Designing a nanobody against a DUF4258 domain-containing protein

The target is a DUF4258 domain-containing protein from the DPANN group.

Target sequence: MGIIYTEYADETIIERKIGKESIKQAIITPDEIVDGKDNRKIAHKIIGDKLLRVVFEKEVKAYIVITAYYTQPRRYIK

Starting nanobody, numbered sequentially along the chain: QVQLVESGGGLVQAGGSLRLSCAASGSISSDNTMGWYRQAPGKQRELVAAIDSDGVTAYADSVKGRFTISRDNAKNTVYLQMNSLKPGDTAVYYCNLYVMRGISIDRYWGQGTQVTVSS

Modelled complex:
């Protein structure tokens, strides 16, 4: 099982200056996983003083990263 | 019930190498991540490296290129090969296991093993 980035995800993580190592950390060592829309999951990982949110789908052979962004932890704490 | 047993820590000179091992026993789902965190005195516990059951790895920037994580799924054992050690790597290293069942995460910690890197 590997990690695949959609074209949208590749564009947005570059634009938002998010490292792929941080995305991998969020997916395989999450602080929290919550349900999203359309059979998607959202991994939450605190990195420094920000919360990294990674929207992904888990398929049989891969994690498919849809998008990611940093936000303030108080929006999604608990 | 899951138990984690760490080994391989110790004292080593700067530039040297150590290999840490951690064996997990008990009931573990196929969707899991094993890894290593470390904590130096007065500092927060930080991720060093992690590897999931399918071999996806993640590393802290500070150790990438020097440390290599690997696992033996048949033995539920994770290894951390630590090369080119620096005094700044001195810490207690904790084995960690995430067991994931949907959105539910169970986390397990070892008791820690001391790694001391002298100049």
């Amino acid at each position: 099982m590997g990690i695949i980035y959609t074209e949208y995800a590749d564009e947005t993580i570059i634009e938002r200056k998010i490292g792929k190592e941080s995305i991998k950390q969020a997916i395989i060592t999450p602080d929290e996983i919550v349900d999203g829309k359309d059979n998607r999951k959202i991994a939450h990982k605190i990195i420094g003083d920000k919360l990294l949110r990674v929207v992904f789908e888990k398929e049989v052979k891969a994690y498919i990263v849809i998008t990611a962004y940093y936000t303030q932890p108080r929006r999604y704490i608990k | 019930q899951v138990q984690l047993v760490e080994s391989g820590g110790g004292l080593v000179q700067a530039g040297g190498s150590l290999r840490l091992s951690c064996a997990a026993s008990g009931s573990i789902s196929s969707d899991n991540t094993m890894g290593w965190y470390r904590q130096a005195p007065g500092k927060q516990r930080e991720l060093v490296a992690a590897i999931d059951s399918d071999g996806v790895t993640a590393y802290a920037d500070s150790v990438k290129g020097r440390f290599t994580i690997s696992r033996d799924n048949a033995k539920n054992t994770v290894y951390l090969q630590m090369n080119s050690l620096k005094p700044g790597d001195t810490a207690v290293y904790y084995c960690n296991l995430y067991v994931m069942r949907g959105i539910s995460i169970d986390r397990y910690w070892g008791q820690g093993t001391q790694v001391t890197v002298s100049s």

All structures and outcomes here come from computation, and none has been measured in an experiment.

1. True or false: the swap Y59M strengthens binding to the target? False; predicted binding is essentially unchanged. In the binder's CDR2 loop, Y59 hydrogen bonds through its backbone to target E21 and Q25. Methionine keeps the bond to E21, although the one to Q25 disappears. A contact made by the backbone probably depends little on the side chain. The parent sequence keeps Y59.

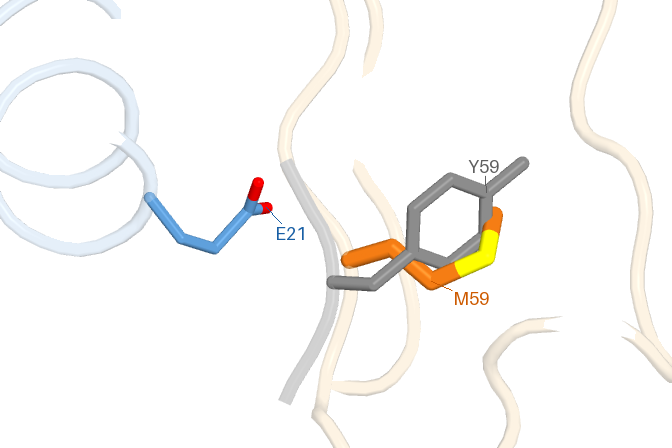
Y59M beside target E21, with the old side chain in gray, the new one in orange and target residues in blue. Each close-up shows one of several predicted models, with close polar atoms joined by dashes; the text goes by what most predictions agree on, which may be fewer bonds.

2. After D52Y, Y59N and I105R, how well does this nanobody bind? Far less well than before, the prediction says. In the parent sequence, CDR2 residue D52 rests against target I28 and hydrogen bonds to Y63, while CDR3 residue I105 lies on target P30, E32 and I33. Binder Y59 supplies its backbone bonds. The mutant cannot be placed reliably on the target, so no single swap can be blamed, and none is kept.

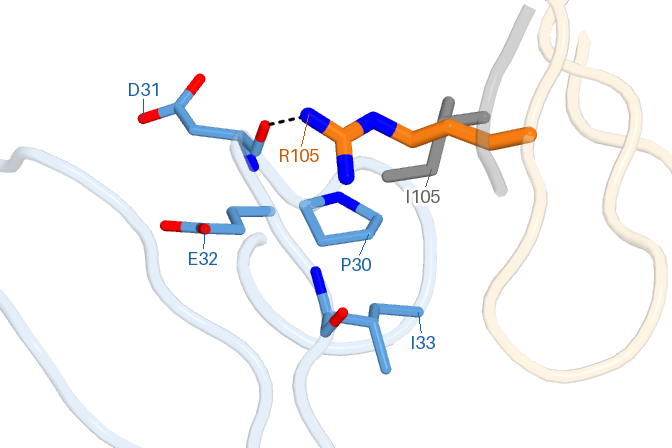
I105R with target P30, D31, E32 and I33.

3. Does the T33I mutant enhance binding? No, it sharply reduces predicted binding. T33, in the binder's CDR1, touches target I28 and hydrogen bonds to its backbone. Isoleucine is branched like threonine but is larger and has no hydroxyl. No dependable bound structure emerges, so we can only infer that the missing hydroxyl, the added bulk or both are responsible. T33 stays.

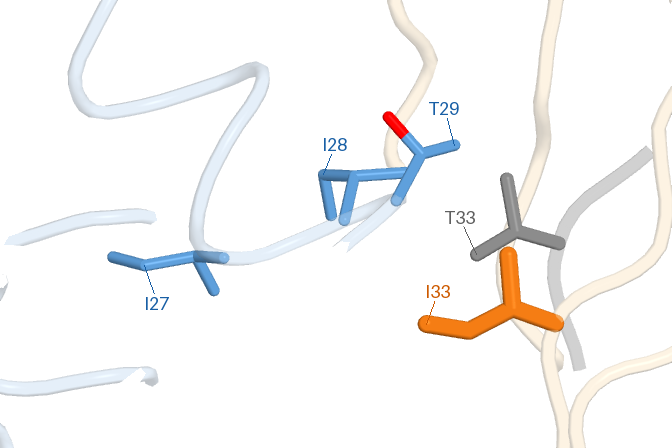
T33I with target I27, I28 and T29.

4. Is D54W expected to raise affinity or lower it? It is expected to raise it. The CDR2 aspartate touches target M1, whereas the tryptophan lies against target K58. A broad indole ring can cover the hydrocarbon stretch of a lysine, which may suit this spot better than a short, charged side chain does. D54W joins the parent sequence.

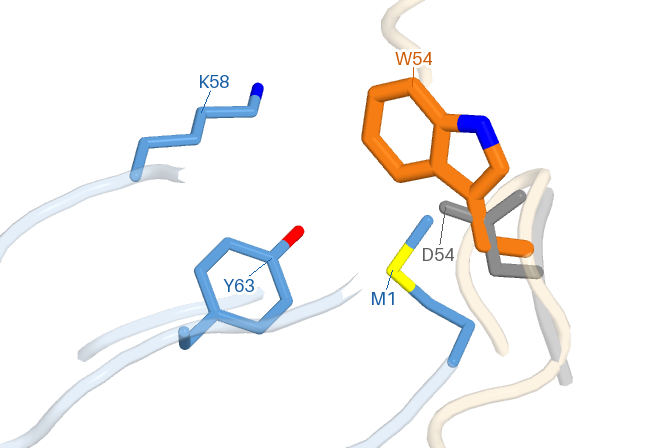
D54W with target M1, K58 and Y63.

5. Is it correct to say that the mutant with A58L, Y59E and I105H outperforms the parent sequence? No; it is predicted to fall far short. Beforehand, CDR2 residue A58 sits against the target helix at K24, Q25 and I28, binder Y59 bonds to target E21, and binder I105 covers target P30, E32 and I33. Afterwards, the binding arrangement is uncertain. Leucine might crowd the helix and glutamate might repel E21, but their effects cannot be separated. All three swaps are dropped.

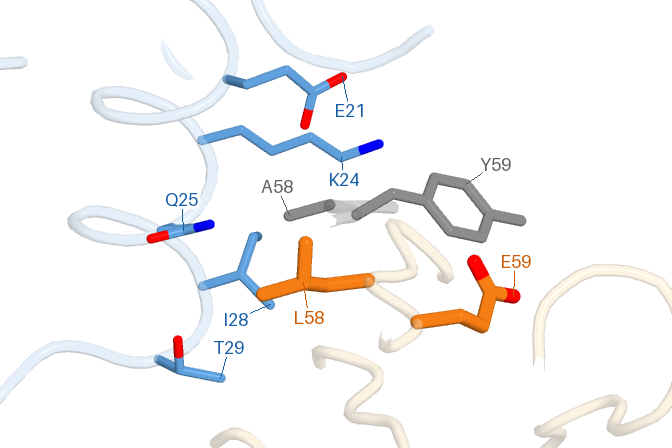
A58L and Y59E with target E21, K24, Q25, I28 and T29.

6. True or false: T33M tightens binding? False; computed binding gets much weaker. Methionine still touches target I28, but the hydrogen bond to that backbone is gone. CDR3 also changes its grip: binder M100 trades target P30 for I33, and binder I105 loses target I33. Simply touching I28 seems insufficient, which again suggests a need for a small side chain with a hydroxyl. The parent sequence stands.

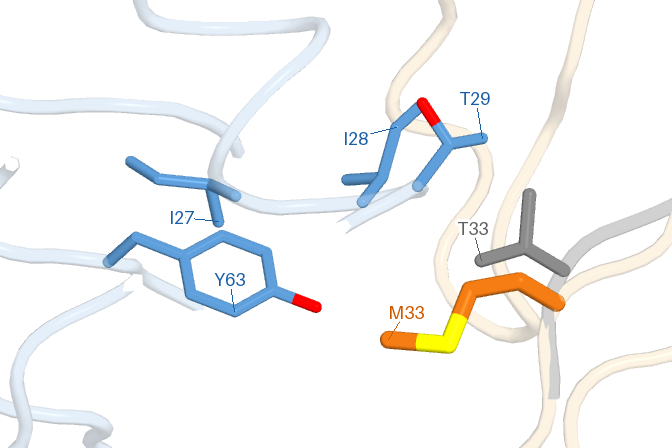
T33M with target I27, I28, T29 and Y63.

7. After T33S, how well does the nanobody bind? About as well as before, according to the prediction. Serine preserves both the contact with target I28 and the hydrogen bond to its backbone. Threonine's methyl group therefore looks dispensable, while the hydroxyl and small size that these residues share appear to matter. With no gain from the swap, T33 remains.

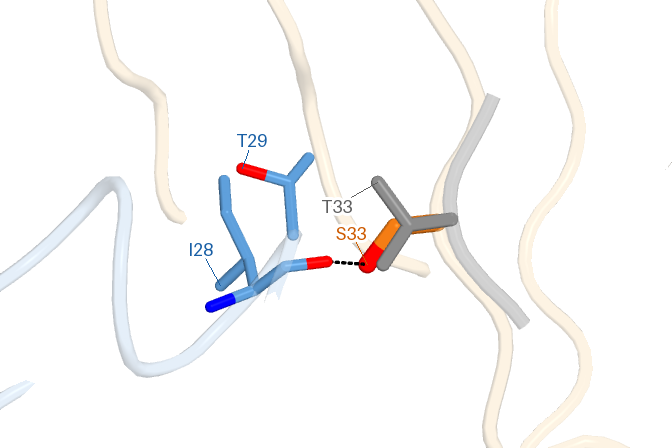
T33S with target I28 and T29.

8. Does M100F enhance binding to the target? Yes, modelled binding improves. In the parent sequence, this CDR3 methionine lies on target P30. Phenylalanine reaches both P30 and I33, and binder D52 also settles against target Y63. A flat, rigid ring plausibly spans the nonpolar proline and isoleucine better than a flexible chain can. M100F is carried forward alongside D54W.

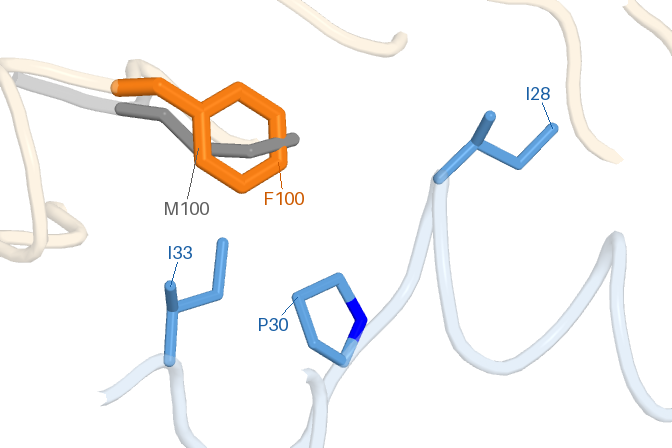
M100F with target I28, P30 and I33.

9. Are I51P, T57P and Y98F together expected to enhance affinity or reduce it? They are expected to reduce it greatly. In the parent sequence, CDR2 residue I51 only grazes target I28, binder T57 makes a backbone hydrogen bond to target K24, and CDR3 residue Y98 rests on target T29 and P30. The mutant yields no trustworthy complex. Proline restricts the backbone and lacks an amide hydrogen, so CDR2 may be distorted, though Y98F could also contribute. None is retained.

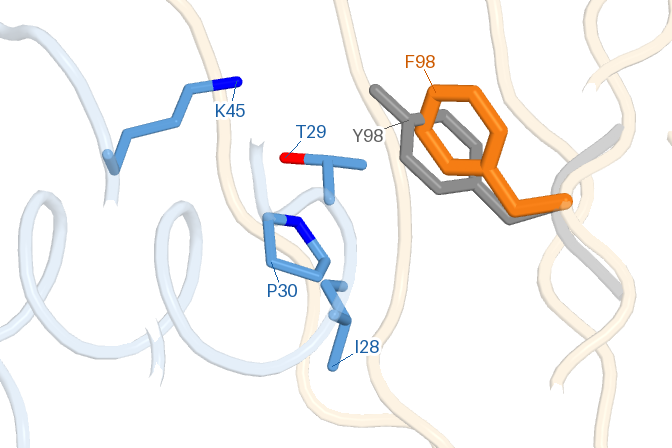
Y98F with target I28, T29, P30 and K45, the mutant overlaid on the earlier design's pose.

10. Is it fair to say that combining T33I, T57S and A58G beats the parent sequence? No; predicted binding is weaker. Binder positions 33 and 57 lose their hydrogen bonds to target I28 and K24, respectively, and glycine gives up alanine's snug fit against the helix. The nanobody shifts: its L47 moves from target Q25 to T29, its A50 also meets T29, and its Y37 bonds to the backbone of target P30. These new contacts apparently do not repay the losses, and the mutant is set aside.

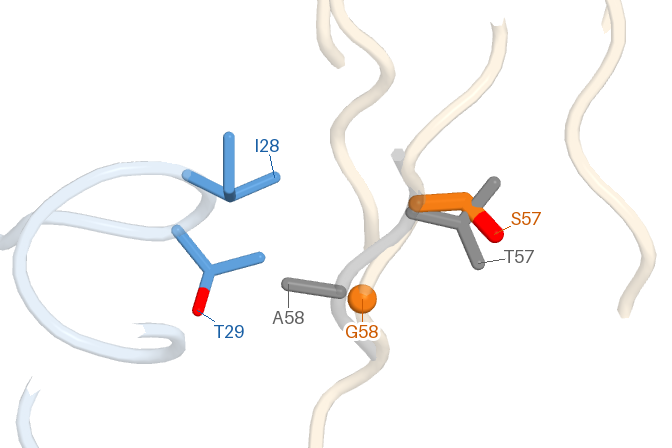
A58G and T57S with target I28 and T29, the old binder overlaid on the new pose.

11. True or false: I105H on its own strengthens binding? False; computed binding hardly changes. Isoleucine sits against target P30, E32 and I33, while histidine only brushes P30, D31 and E32. Binder R107 loses its hydrogen bonds to the target backbone at P30 and D31, but binder Y98 gains bonds to the backbone at T29 and P30, perhaps in compensation. This hints that the swaps at 58 and 59 mattered more in mutant 5, although the parent sequence differed there. I105 stays.

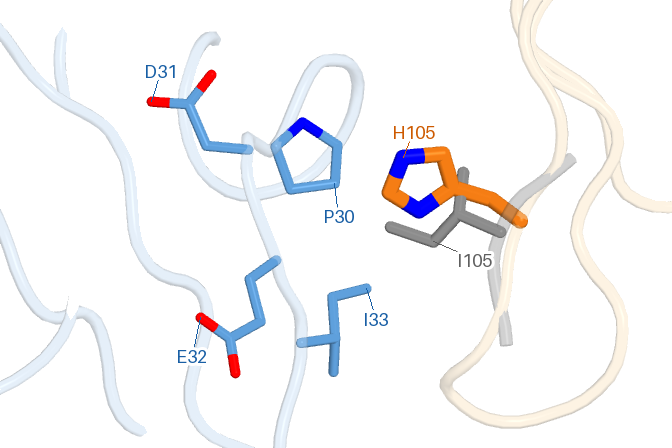
I105H with target P30, D31, E32 and I33.

12. With Y59H, Y98V and I105V in place, how well does the nanobody bind? It is predicted to do about as well as before. Histidine keeps the backbone bond to target E21. The smaller valines cover less: binder V98 merely skims target T29, and binder V105 holds on to target I33 alone. Meanwhile, the binder's framework residue Y37 gains hydrogen bonds to target T29 and K45, which may offset the lost packing. The parent sequence is unchanged.

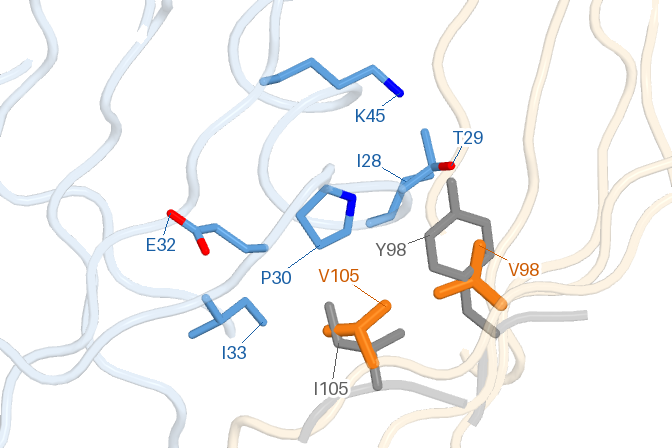
I105V and Y98V with target I28, T29, P30, E32, I33 and K45.

13. Does the mutant carrying T33K, A58V and Y59Q enhance binding? No, modelled binding drops steeply. The swaps alter the residue that bonds to the backbone of target I28, the alanine against target K24, Q25 and I28, and the residue that bonds to target E21 and Q25. The new contacts cannot be assigned with confidence. A long lysine at binder position 33 fits the earlier losses with larger residues there, but the other swaps may share the blame. All are discarded.

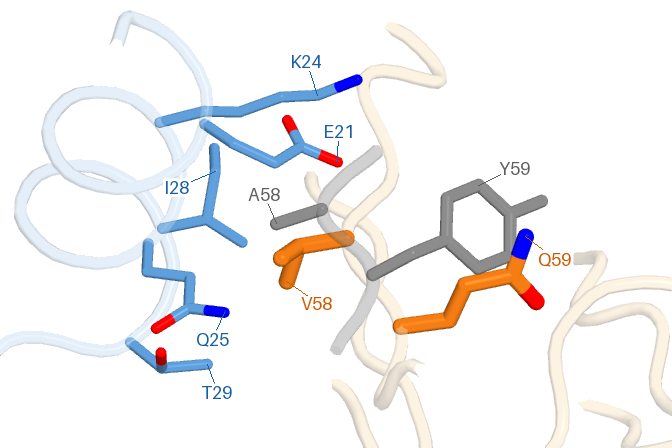
A58V and Y59Q with target E21, K24, Q25, I28 and T29.

14. Should we expect D52L, Y98M and I105E to increase affinity or decrease it? A large decrease is expected. Leucine cannot reproduce the hydrogen bond from binder D52 to target Y63. Methionine replaces the ring lying on target T29 and P30, and glutamate brings negative charge to a position beside target E32. Any of these could hurt, but without a reliable model of the complex they remain conjectures. The parent sequence stays as it is.

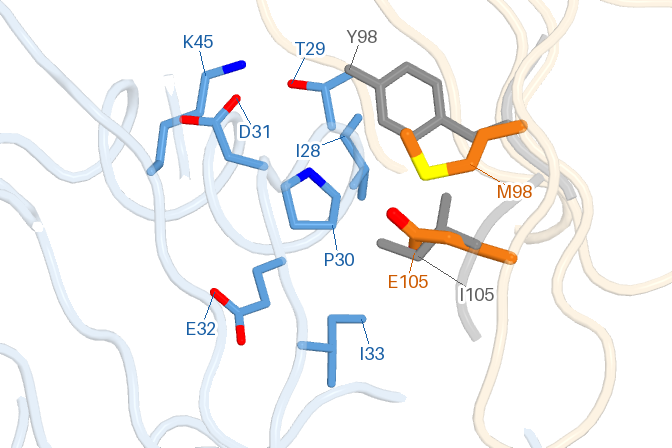
I105E and Y98M near target T29, P30, D31, E32 and I33, the mutant overlaid on the earlier design's pose.

15. Is it correct to say that the mutant with W54L, Y98Q and R101S outperforms the parent sequence? Yes, it is predicted to bind better. By now, binder W54 touches target M1, K58 and Y63 and hydrogen bonds to the backbone of V60. Leucine instead nestles against target K61, A62 and Y63. Binder Q98 makes only glancing contact where tyrosine rested on target T29 and P30, and CDR3 position 101 has no lasting target contact before or after. Leucine's fit is a plausible source of the gain, but no mutant isolates it. All three swaps enter the parent sequence.

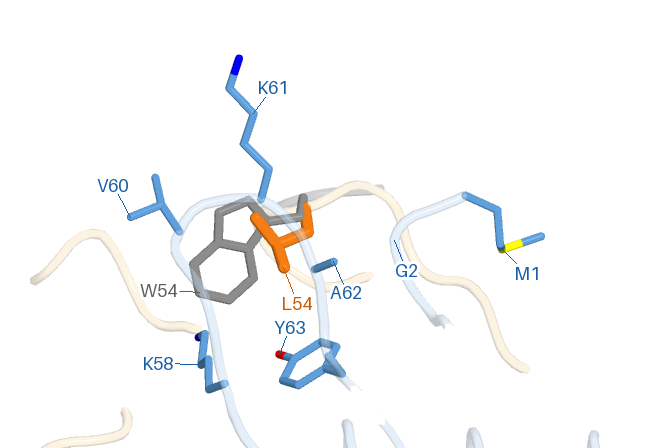
W54L with target M1, G2, K58, V60, K61, A62 and Y63.

16. True or false: L54F, V56Y and I103V together strengthen binding? False; predicted binding is far weaker. Phenylalanine touches target V60 in place of K61, A62 and Y63. In CDR2, V56 fits among target G2, I3, K24, I28 and Y63; tyrosine gains hydrogen bonds to the target backbone at M1 and G2 but loses I3, K24 and I28. In CDR3, V103 keeps target I33, V34 and K41 and adds D35. The larger rings may spoil the close fit of CDR2, though the swaps are not tested separately. None is kept.

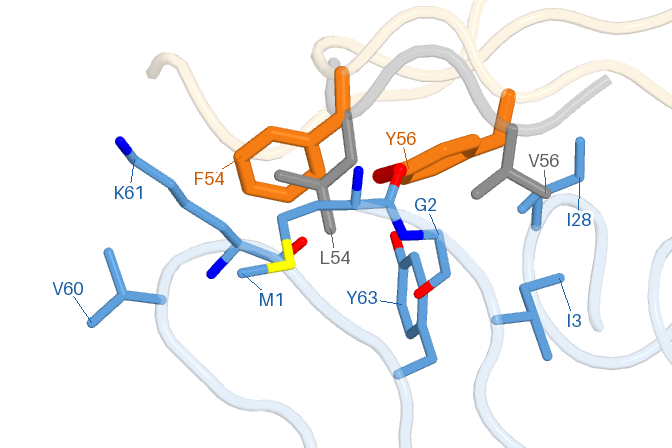
V56Y and L54F with target M1, G2, I3, I28, V60, K61 and Y63.

Which design comes out best overall? It is mutant 15, which differs from the start by D54L, Y98Q, M100F and R101S and is predicted to bind far better than the starting nanobody, with a confidently modelled interface.

Final sequence: QVQLVESGGGLVQAGGSLRLSCAASGSISSDNTMGWYRQAPGKQRELVAAIDSLGVTAYADSVKGRFTISRDNAKNTVYLQMNSLKPGDTAVYYCNLQVFSGISIDRYWGQGTQVTVSS

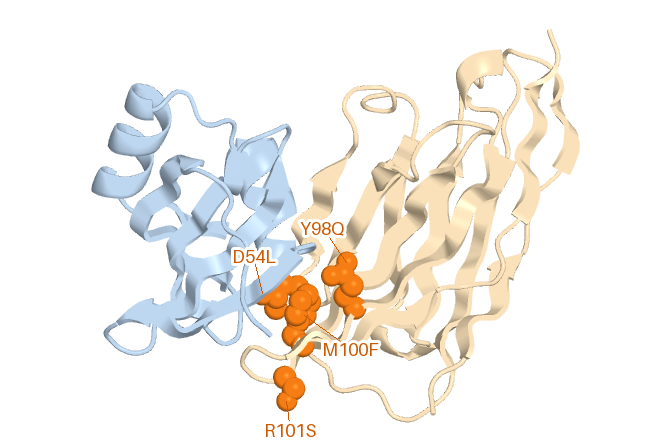
The whole final complex, with the target in pale blue, the binder in pale orange and the side chains that differ from the start as orange spheres.

So what does this target want from a binder? The predictions favor a close fit around target I28, supplied by binder positions 33, 52, 56 and 58. The clearest preference is at 33, where threonine or serine can hydrogen bond to the target backbone. The best design also keeps D52 bonded to target Y63, with compact V56 and A58 against the helix, although these residues are only ever changed in combination with others. Binder positions 57 and 59 bond through their backbones to target K24 and E21, and 59 tolerates methionine or histidine.

On either side of that center, the predictions favor nonpolar packing: leucine or tryptophan at binder position 54, near the target stretch from K58 to Y63, and phenylalanine at 100, across target P30 and I33. Binder I103 and I105 extend the packing over target I33, binder R107 bonds to the target backbone, and binder D31 forms a salt bridge with target K58. Binder positions 98 and 105 appear able to give up some contact at little cost.

What should be avoided? The predictions most clearly disfavor larger side chains without a hydroxyl at binder position 33. On the less certain evidence of combined swaps, they also argue against replacing D52, putting proline in CDR2, enlarging A58, placing a charged residue at 105, or putting aromatic rings at both 54 and 56.